The starting design is a nanobody of 115 residues, modelled against the replication-associated ORF2/G2P domain-containing protein of Solimonas fluminis.

Target sequence: MLRAWVDFLVDTDLPIFATLTFRRPVTQRTALRSFREMIDFTNRKLYGTRCWKKPNLLLRWAVVVERGVEGLLHVHALLDAPERDLVLATRHLERVWRKYQGIAQIGPVRSSERCVRYLCKTLPQDGQVELSRNLKKFPK

Starting nanobody: EVQLVESGGGLVQTGDSLRLSCAASGSLSNLIYMAWFRQAPGKQRELVARVRNSGSLTYADFAKVRFTISRDTAKQTVYLQMSSLRPEDTAVYYCAVTLLSGNYWGQGTQVTVSS

The two are predicted to dock like this:
């Protein structure tokens, strides 16, 4: 149910919104894989190759893939990292995405409800929300 | 560049209340959050409370009942109202501001709670 997704994501209180684009056509599966690879790289950069052993330190995120204005896929994400690491985390995310994929626009959430509703706008048709594992298990 | 000036610290007795203020100068473009941290002698700096750009609040467990964070957006100021103070609250309290461009810290204001 769309309302249930909106209520859940607002409650997670993720403070960063990202719009990530591709310079080339990709499938939805490739878009999600590229996002996960960017997250994995950033986690390993911040916390080492054994970061999976400390799930409370890992980036928390929710992601949707949708078709953009030019017909290419966009990734929209809500994100969080521990306070001490947040600035560095966003720099790594931005750098990795820009190197390999396309434009990265990353900024603070100004209104949780508006950002979440925007992220969820395609769910009634055929959209999918993917969540980081630590978001479902460790609510705010 | 952002500069932070804390005020409102001092010596008080157990049970007293105290209000800390932190005024930010400069632009708060791409603000993520404003926060209060504290550090007691020999301990690590710890979060007390945080207000995010969206307005949402986070409190450490020890602060949830007795402390209130608030923000005046027009004055670029964040406050920490502390009630029912205990000797364990004795620490230097630091204001922090996180923008996408970087982290900024105040010089700290001492809070001392005597028996």
């Amino acid at each position: 149910m769309l309302r249930a997704w909106v209520d859940f994501l607002v409650d997670t209180d993720l403070p960063i919104f990202a719009t990530l684009t591709f310079r080339r056509p990709v499938t939805q599966r490739t878009a999600l894989r590229s996002f996960r690879e960017m997250i994995d790289f950033t986690n390993r950069k911040l916390y080492g190759t054994r970061c999976w052993k400390k799930p409370n330190l890992l980036l928390r995120w929710a992601v949707v893939v949708e078709r953009g204005v030019e017909g290419l896929l966009h990734v929209h994400a809500l994100l969080d990292a521990p306070e001490r690491d947040l600035v560095l985390a966003t720099r790594h995310l931005e750098r990795v995405w820009r190197k390999y994929q396309g434009i990265a626009q990353i900024g603070p959430v100004r209104s949780s409800e508006r950002c979440v509703r925007y992220l969820c706008k395609t769910l009634p048709q055929d959209g999918q929300v993917e969540l980081s594992r630590n978001l479902k298990k460790f609510p705010k | 560049e952002v500069q932070l000036v804390e005020s409102g610290g001092g010596l008080v007795q157990t049970g007293d209340s105290l209000r800390l203020s932190c005024a930010a100068s400069g632009s708060l473009s791409n603000l993520i959050y404003m926060a209060w941290f504290r550090q007691a002698p020999g301990k690590q700096r710890e979060l007390v409370a945080r207000v995010r750009n969206s307005g949402s609040l986070t409190y450490a467990d020890f602060a949830k009942v007795r402390f209130t964070i608030s923000r005046d957006t027009a004055k670029q100021t964040v406050y920490l109202q502390m009630s029912s103070l205990r000797p364990e609250d004795t620490a230097v309290y630091y204001c922090a501001v996180t923008l996408l461009s970087g982290n900024y810290w105040g010089q700290g204001t001492q809070v001392t709670v005597s028996s």

Numbering runs sequentially along each chain rather than following an antibody scheme. All structures and binding outcomes here are computational estimates, and none has been measured.

The nanobody's CDR2 supplies the polar contacts. R50 forms a salt bridge with target E83, R52 pairs with target D13 and D80, S56 hydrogen-bonds to D13, and N53 bonds to the backbone of target V109. In CDR1, N30 rests on target P108, I32 lies against I16, L86 and P108, and Y33 leans on E83. From CDR3, L100 covers target T90 and G107. Each candidate is compared with the parent sequence, meaning the best design so far.

Problem: Would S54K with T58K be a step backward for this binder?

Solution: No, the prediction is more like standing still. In CDR2, K54 lies along target R110, which serine only grazed, and K58 makes a new salt bridge with E83. However, the nanobody loses its R52 bridge to D80 and its N53 bond to V109. Gains and losses may cancel, and the parent sequence stays.

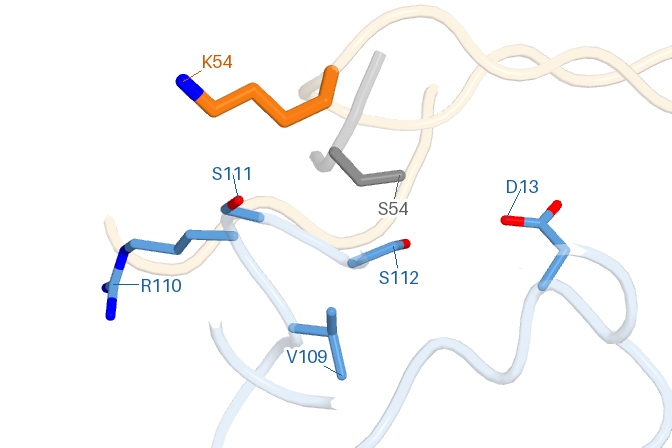
S54K near target D13 and V109 to S112, with the old side chain gray, the new one orange and target residues blue. Here and below, any dashes link polar atoms that lie close in one sampled model; the description keeps to bonds found in a majority of the models.

Problem: Is predicted binding increased, decreased or unchanged by L100Y?

Solution: Decreased, by a wide margin. Leucine sat against target T90 and G107, whereas the tyrosine candidate cannot be placed reliably. A larger, rigid ring with a polar tip may fit that surface poorly, though there are no contacts to confirm it. L100 stays.

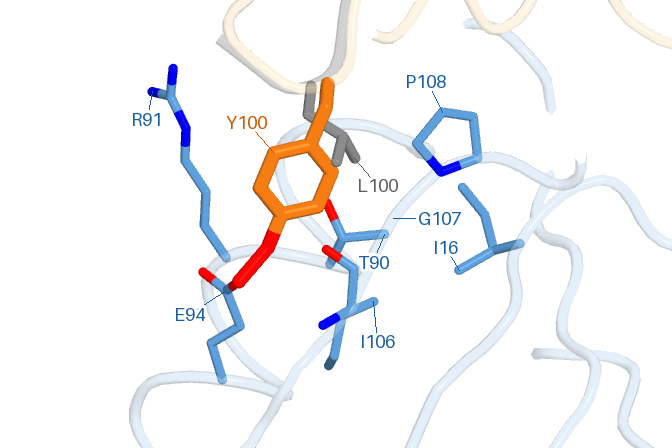
L100Y beside target T90, G107 and P108.

Problem: Should a candidate with I32P and Y33V bind worse than the parent sequence?

Solution: Yes, it is predicted to be far worse, and is dropped. These CDR1 positions covered target I16, L86, P108 and E83, and no dependable binding arrangement emerges once they change. Proline could distort the loop and valine offers less surface than tyrosine, but their effects cannot be separated.

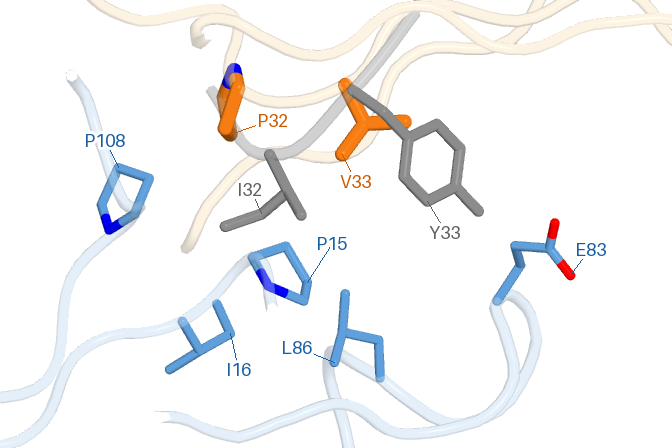
I32P and Y33V laid onto the earlier design's pose, near target I16, E83, L86 and P108.

Problem: Up, down or flat: where do N30L and R52L take predicted binding?

Solution: Flat. L30 rests on target P108 as asparagine did. L52 gives up arginine's salt bridges to D13 and D80 but still lies against D13 and P15, while nanobody I32 gains contact with P15. Nonpolar contact may compensate for the lost charge pairs. Neither change is kept.

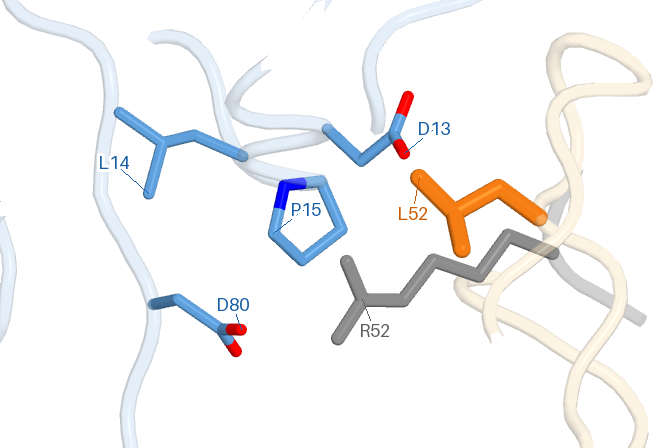
R52L among target D13, L14, P15 and D80.

Problem: If N30Y and L57K were adopted, would they be worth keeping?

Solution: No, modelled binding declines. N30 touched target P108, L57 in CDR2 had no consistent partner, and the candidate's position on the target is too uncertain to interpret. Either change could be responsible, so both are left behind.

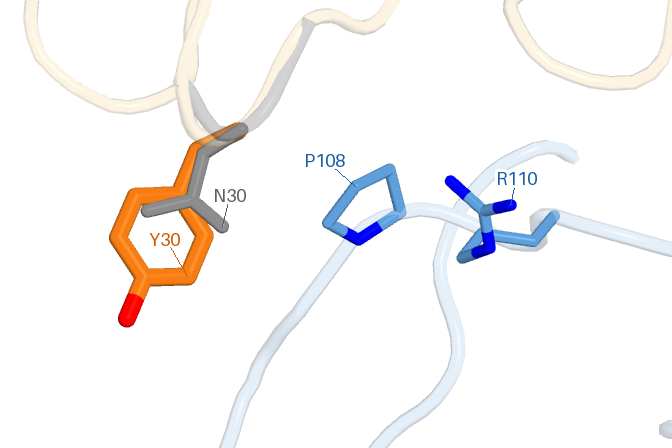
N30Y next to target P108 and R110.

Problem: Would L31S set the binder back?

Solution: No, it is expected to hold about level. Leucine and serine both only skim target P108, suggesting that this CDR1 side chain contributes little. Nearby contacts reshuffle, with nanobody I32 trading target I16 for P15, and the parent sequence remains.

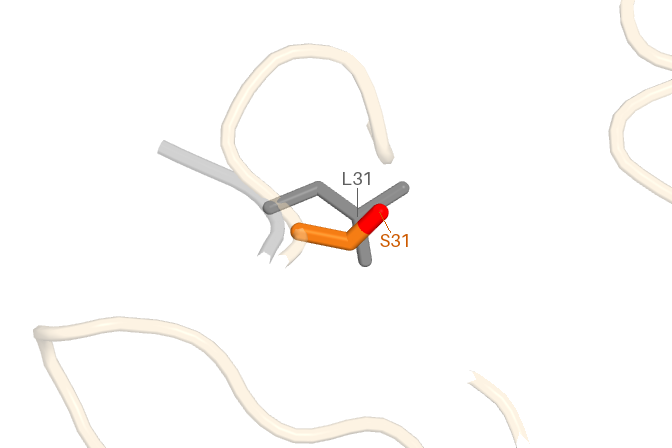
L31S, with no target residue close enough to be drawn.

Problem: How should N53S with T58K be classified: predicted binding increased, decreased or unchanged?

Solution: Increased. S53 preserves asparagine's hydrogen bond to the target's V109 backbone with a shorter side chain. K58 only brushes E83, but nanobody R52 gains a salt bridge to it. More positive charge near this acid plausibly helps, although T58K also appeared in an earlier tie and neither change is tested alone. Both enter the parent sequence.

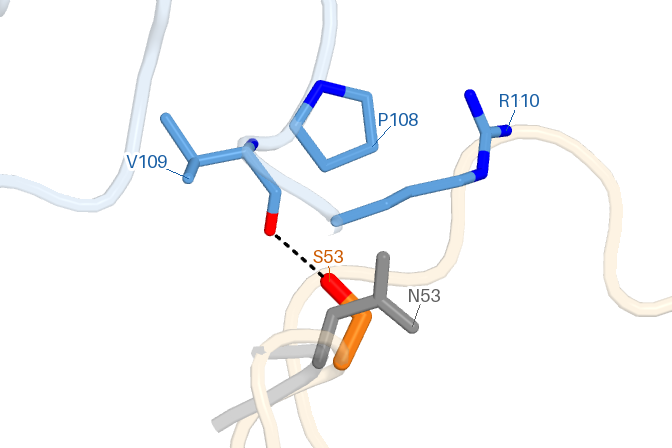
N53S alongside target P108, V109 and R110.

Problem: Should we expect the S101R candidate to bind worse than the parent sequence?

Solution: No, about the same. S101 in CDR3 made a backbone hydrogen bond with target R91. Arginine instead forms a salt bridge with target E94, but also approaches target R98. Attraction and repulsion may offset each other, and serine stays.

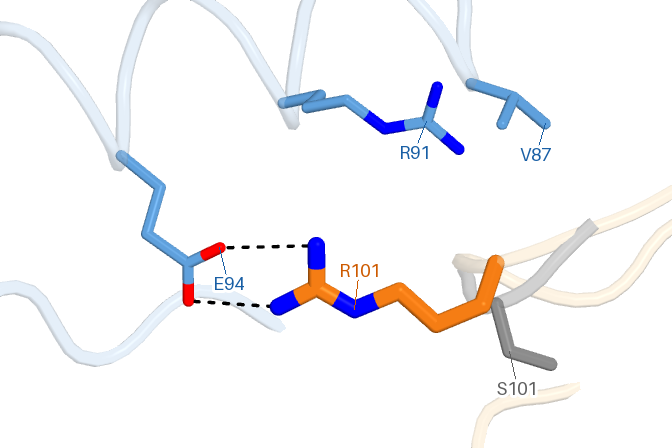
S101R near target V87, R91 and E94.

Problem: Does S54D send predicted binding up, down or nowhere?

Solution: Down. Serine lay against target V109, while aspartate hydrogen-bonds to S112. Meanwhile, nanobody R52 loses its bond to the D13 backbone and its bridges to D80 and E83. An added negative charge near the target's acids may unsettle that network, at a cost the new bonds do not repay. The change is discarded.

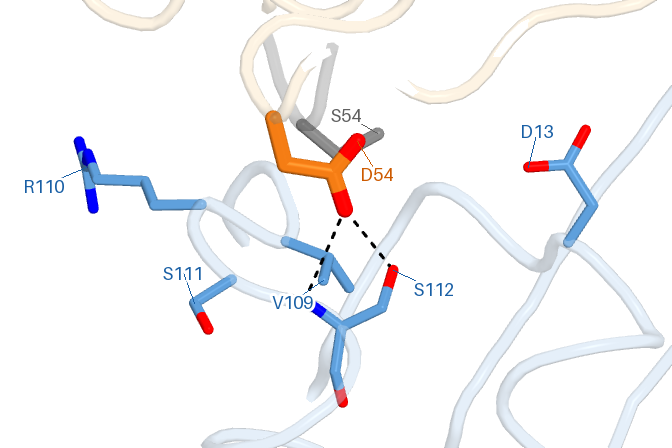
S54D near target D13, V109 and S112.

Problem: Would R50Y be worth adopting?

Solution: No, computed binding falls. R50 both lay against target E83 and paired with its charge, whereas tyrosine finds no lasting contact. Nanobody R52 loses its E83 bridge too. This single change suggests that position 50 needs a long, positive side chain.

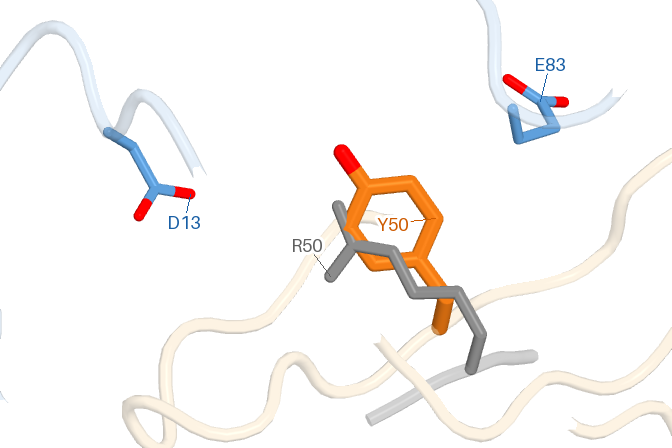
R50Y with target D13 and E83.

Problem: Would S53R with L100I be a step backward?

Solution: No, the model has it standing still. R53 exchanges serine's bond to target V109 for contact with R110, which brings two positive charges together. I100 keeps leucine's contacts with T90 and G107 but not P108, so a similarly sized aliphatic residue seems tolerable. The parent sequence is retained.

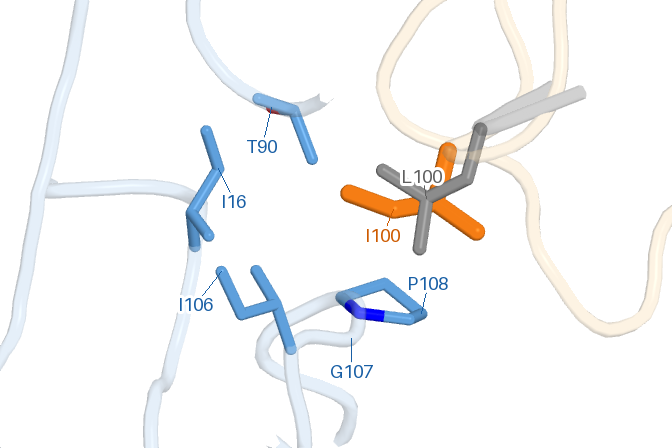
L100I beside target T90, G107 and P108.

Problem: Does S56E leave predicted binding increased, decreased or unchanged?

Solution: Decreased, and sharply. Serine hydrogen-bonded to target D13, and glutamate puts a negative charge beside that same acid. Nanobody R50 switches to D13, and both R50 and R52 lose their bridges to E83. Repulsion probably drives this rearrangement, so S56 stays.

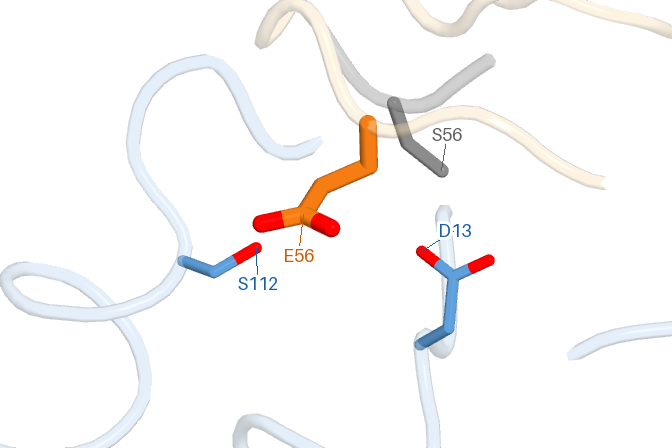
S56E near target D13 and S112.

Problem: Is the T98A candidate expected to bind worse than the parent sequence?

Solution: No, it should bind better, according to the prediction. Threonine and alanine at this CDR3 position both hardly reach target V87, so the effect looks indirect. Nanobody N103 now meets V87, Y33 bonds to the E83 backbone, and framework R45 makes a backbone bond with target R84, although S53 loses its V109 bond. The smaller residue may let the nanobody settle against the target's helix. T98A is carried forward.

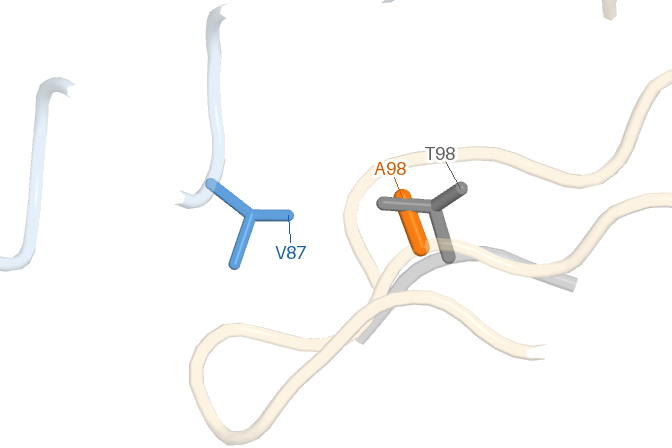
T98A opposite target V87.

Problem: Up, down or flat: what is the forecast for N103L?

Solution: Up. In CDR3, asparagine touched target V87, while leucine lies against R84. Framework F37 joins it there and L47 meets E83, although R52 loses its E83 bridge and L100 leaves T90. Arginine's long hydrocarbon stem can make a good partner for leucine, which may explain the gain. N103L joins the parent sequence.

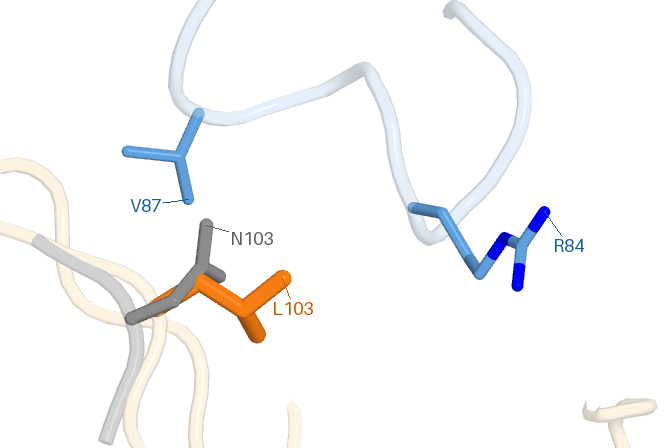
N103L near target R84 and V87.

Problem: Would S53V and S54T be worth keeping together?

Solution: Yes, predicted binding improves. Both serines had only glancing contact with the target loop at V109 and R110. V53 remains peripheral, but T54 now rests against both residues. Threonine's extra methyl group may fill a gap, though the credit belongs to the pair. Both are carried forward.

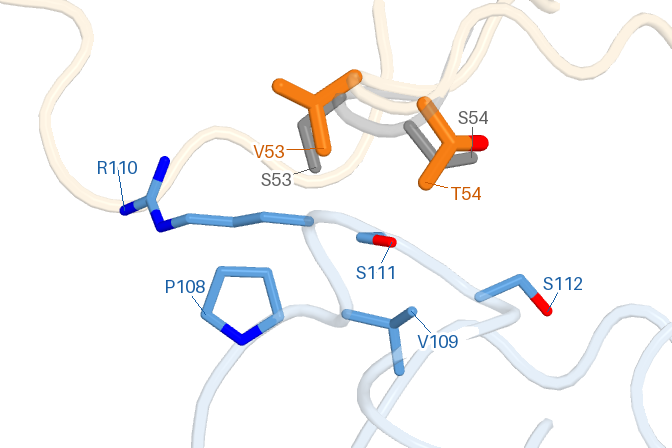
S54T and S53V along target P108 to S112.

Problem: Would Y33W with K58Y be a step backward?

Solution: Yes, modelled binding worsens. W33 still touches target E83, with a hydrogen bond to its side chain replacing tyrosine's bond to its backbone. K58 by now forms a salt bridge with E83, and Y58 loses that contact entirely. The missing lysine is a plausible cause even though R52 regains an E83 bridge, but tryptophan may contribute. Neither is kept.

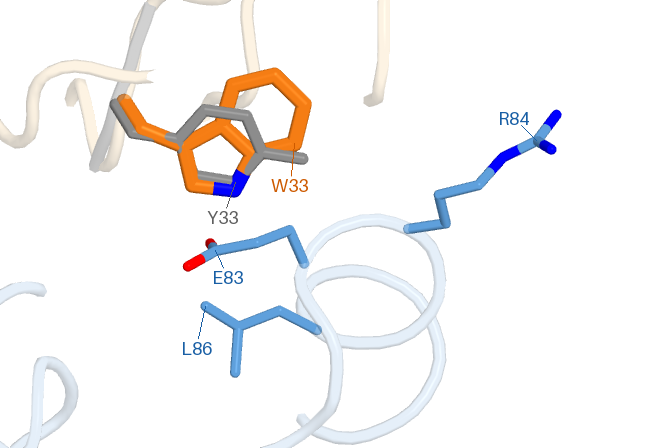
Y33W beside target E83, R84 and L86.

Problem: With L100F and S101Y, is predicted binding increased, decreased or unchanged?

Solution: Decreased. F100 spreads beyond leucine's contact with target I106 to T90, G107 and P108, and Y101 retains the backbone bond to R91. Yet nanobody N30, I32 and T54 lose their contacts with P108, I16 and V109, respectively. A ring at position 100 may displace the neighboring loops, consistent with L100Y, though S101Y could share the blame. The parent sequence stands.

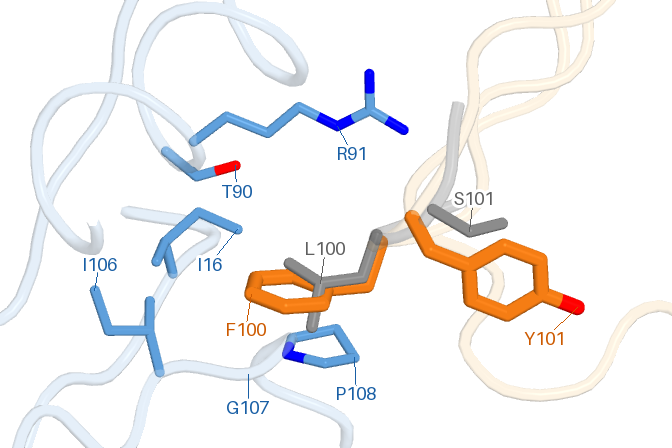
L100F and S101Y near target T90, R91 and I106 to P108.

The best design overall is the one completed by S53V and S54T. Relative to the start, it carries N53V, S54T, T58K, T98A and N103L. It is predicted to bind far better, with a confidently modelled interface.

Final nanobody: EVQLVESGGGLVQTGDSLRLSCAASGSLSNLIYMAWFRQAPGKQRELVARVRVTGSLKYADFAKVRFTISRDTAKQTVYLQMSSLRPEDTAVYYCAVALLSGLYWGQGTQVTVSS

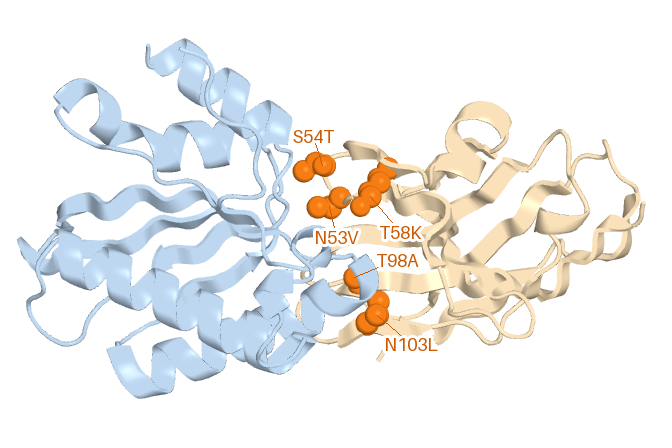
The final complex, with the target pale blue, the nanobody pale orange and side chains that differ from the start as orange spheres.

For this target, the predictions favor positive and neutral polar residues facing the acids D13, D80 and E83. On the nanobody, that means arginine at 50, serine at 56 and probably lysine at 58, with Y33 also holding E83. R52 bridges D13 and D80, although leucine is tolerated there alongside N30L.

Around that charged center, the predictions favor modestly sized side chains: I32 against target I16, L100 against I106, the V53 and T54 pair beside V109 and R110, and a small alanine at 98. L103 and framework F37 supply nonpolar contact with target R84. The changes to avoid are acids at nanobody positions 54 and 56, loss of the charge at 50, aromatic rings at 100, and replacing I32 and Y33 together with proline and valine.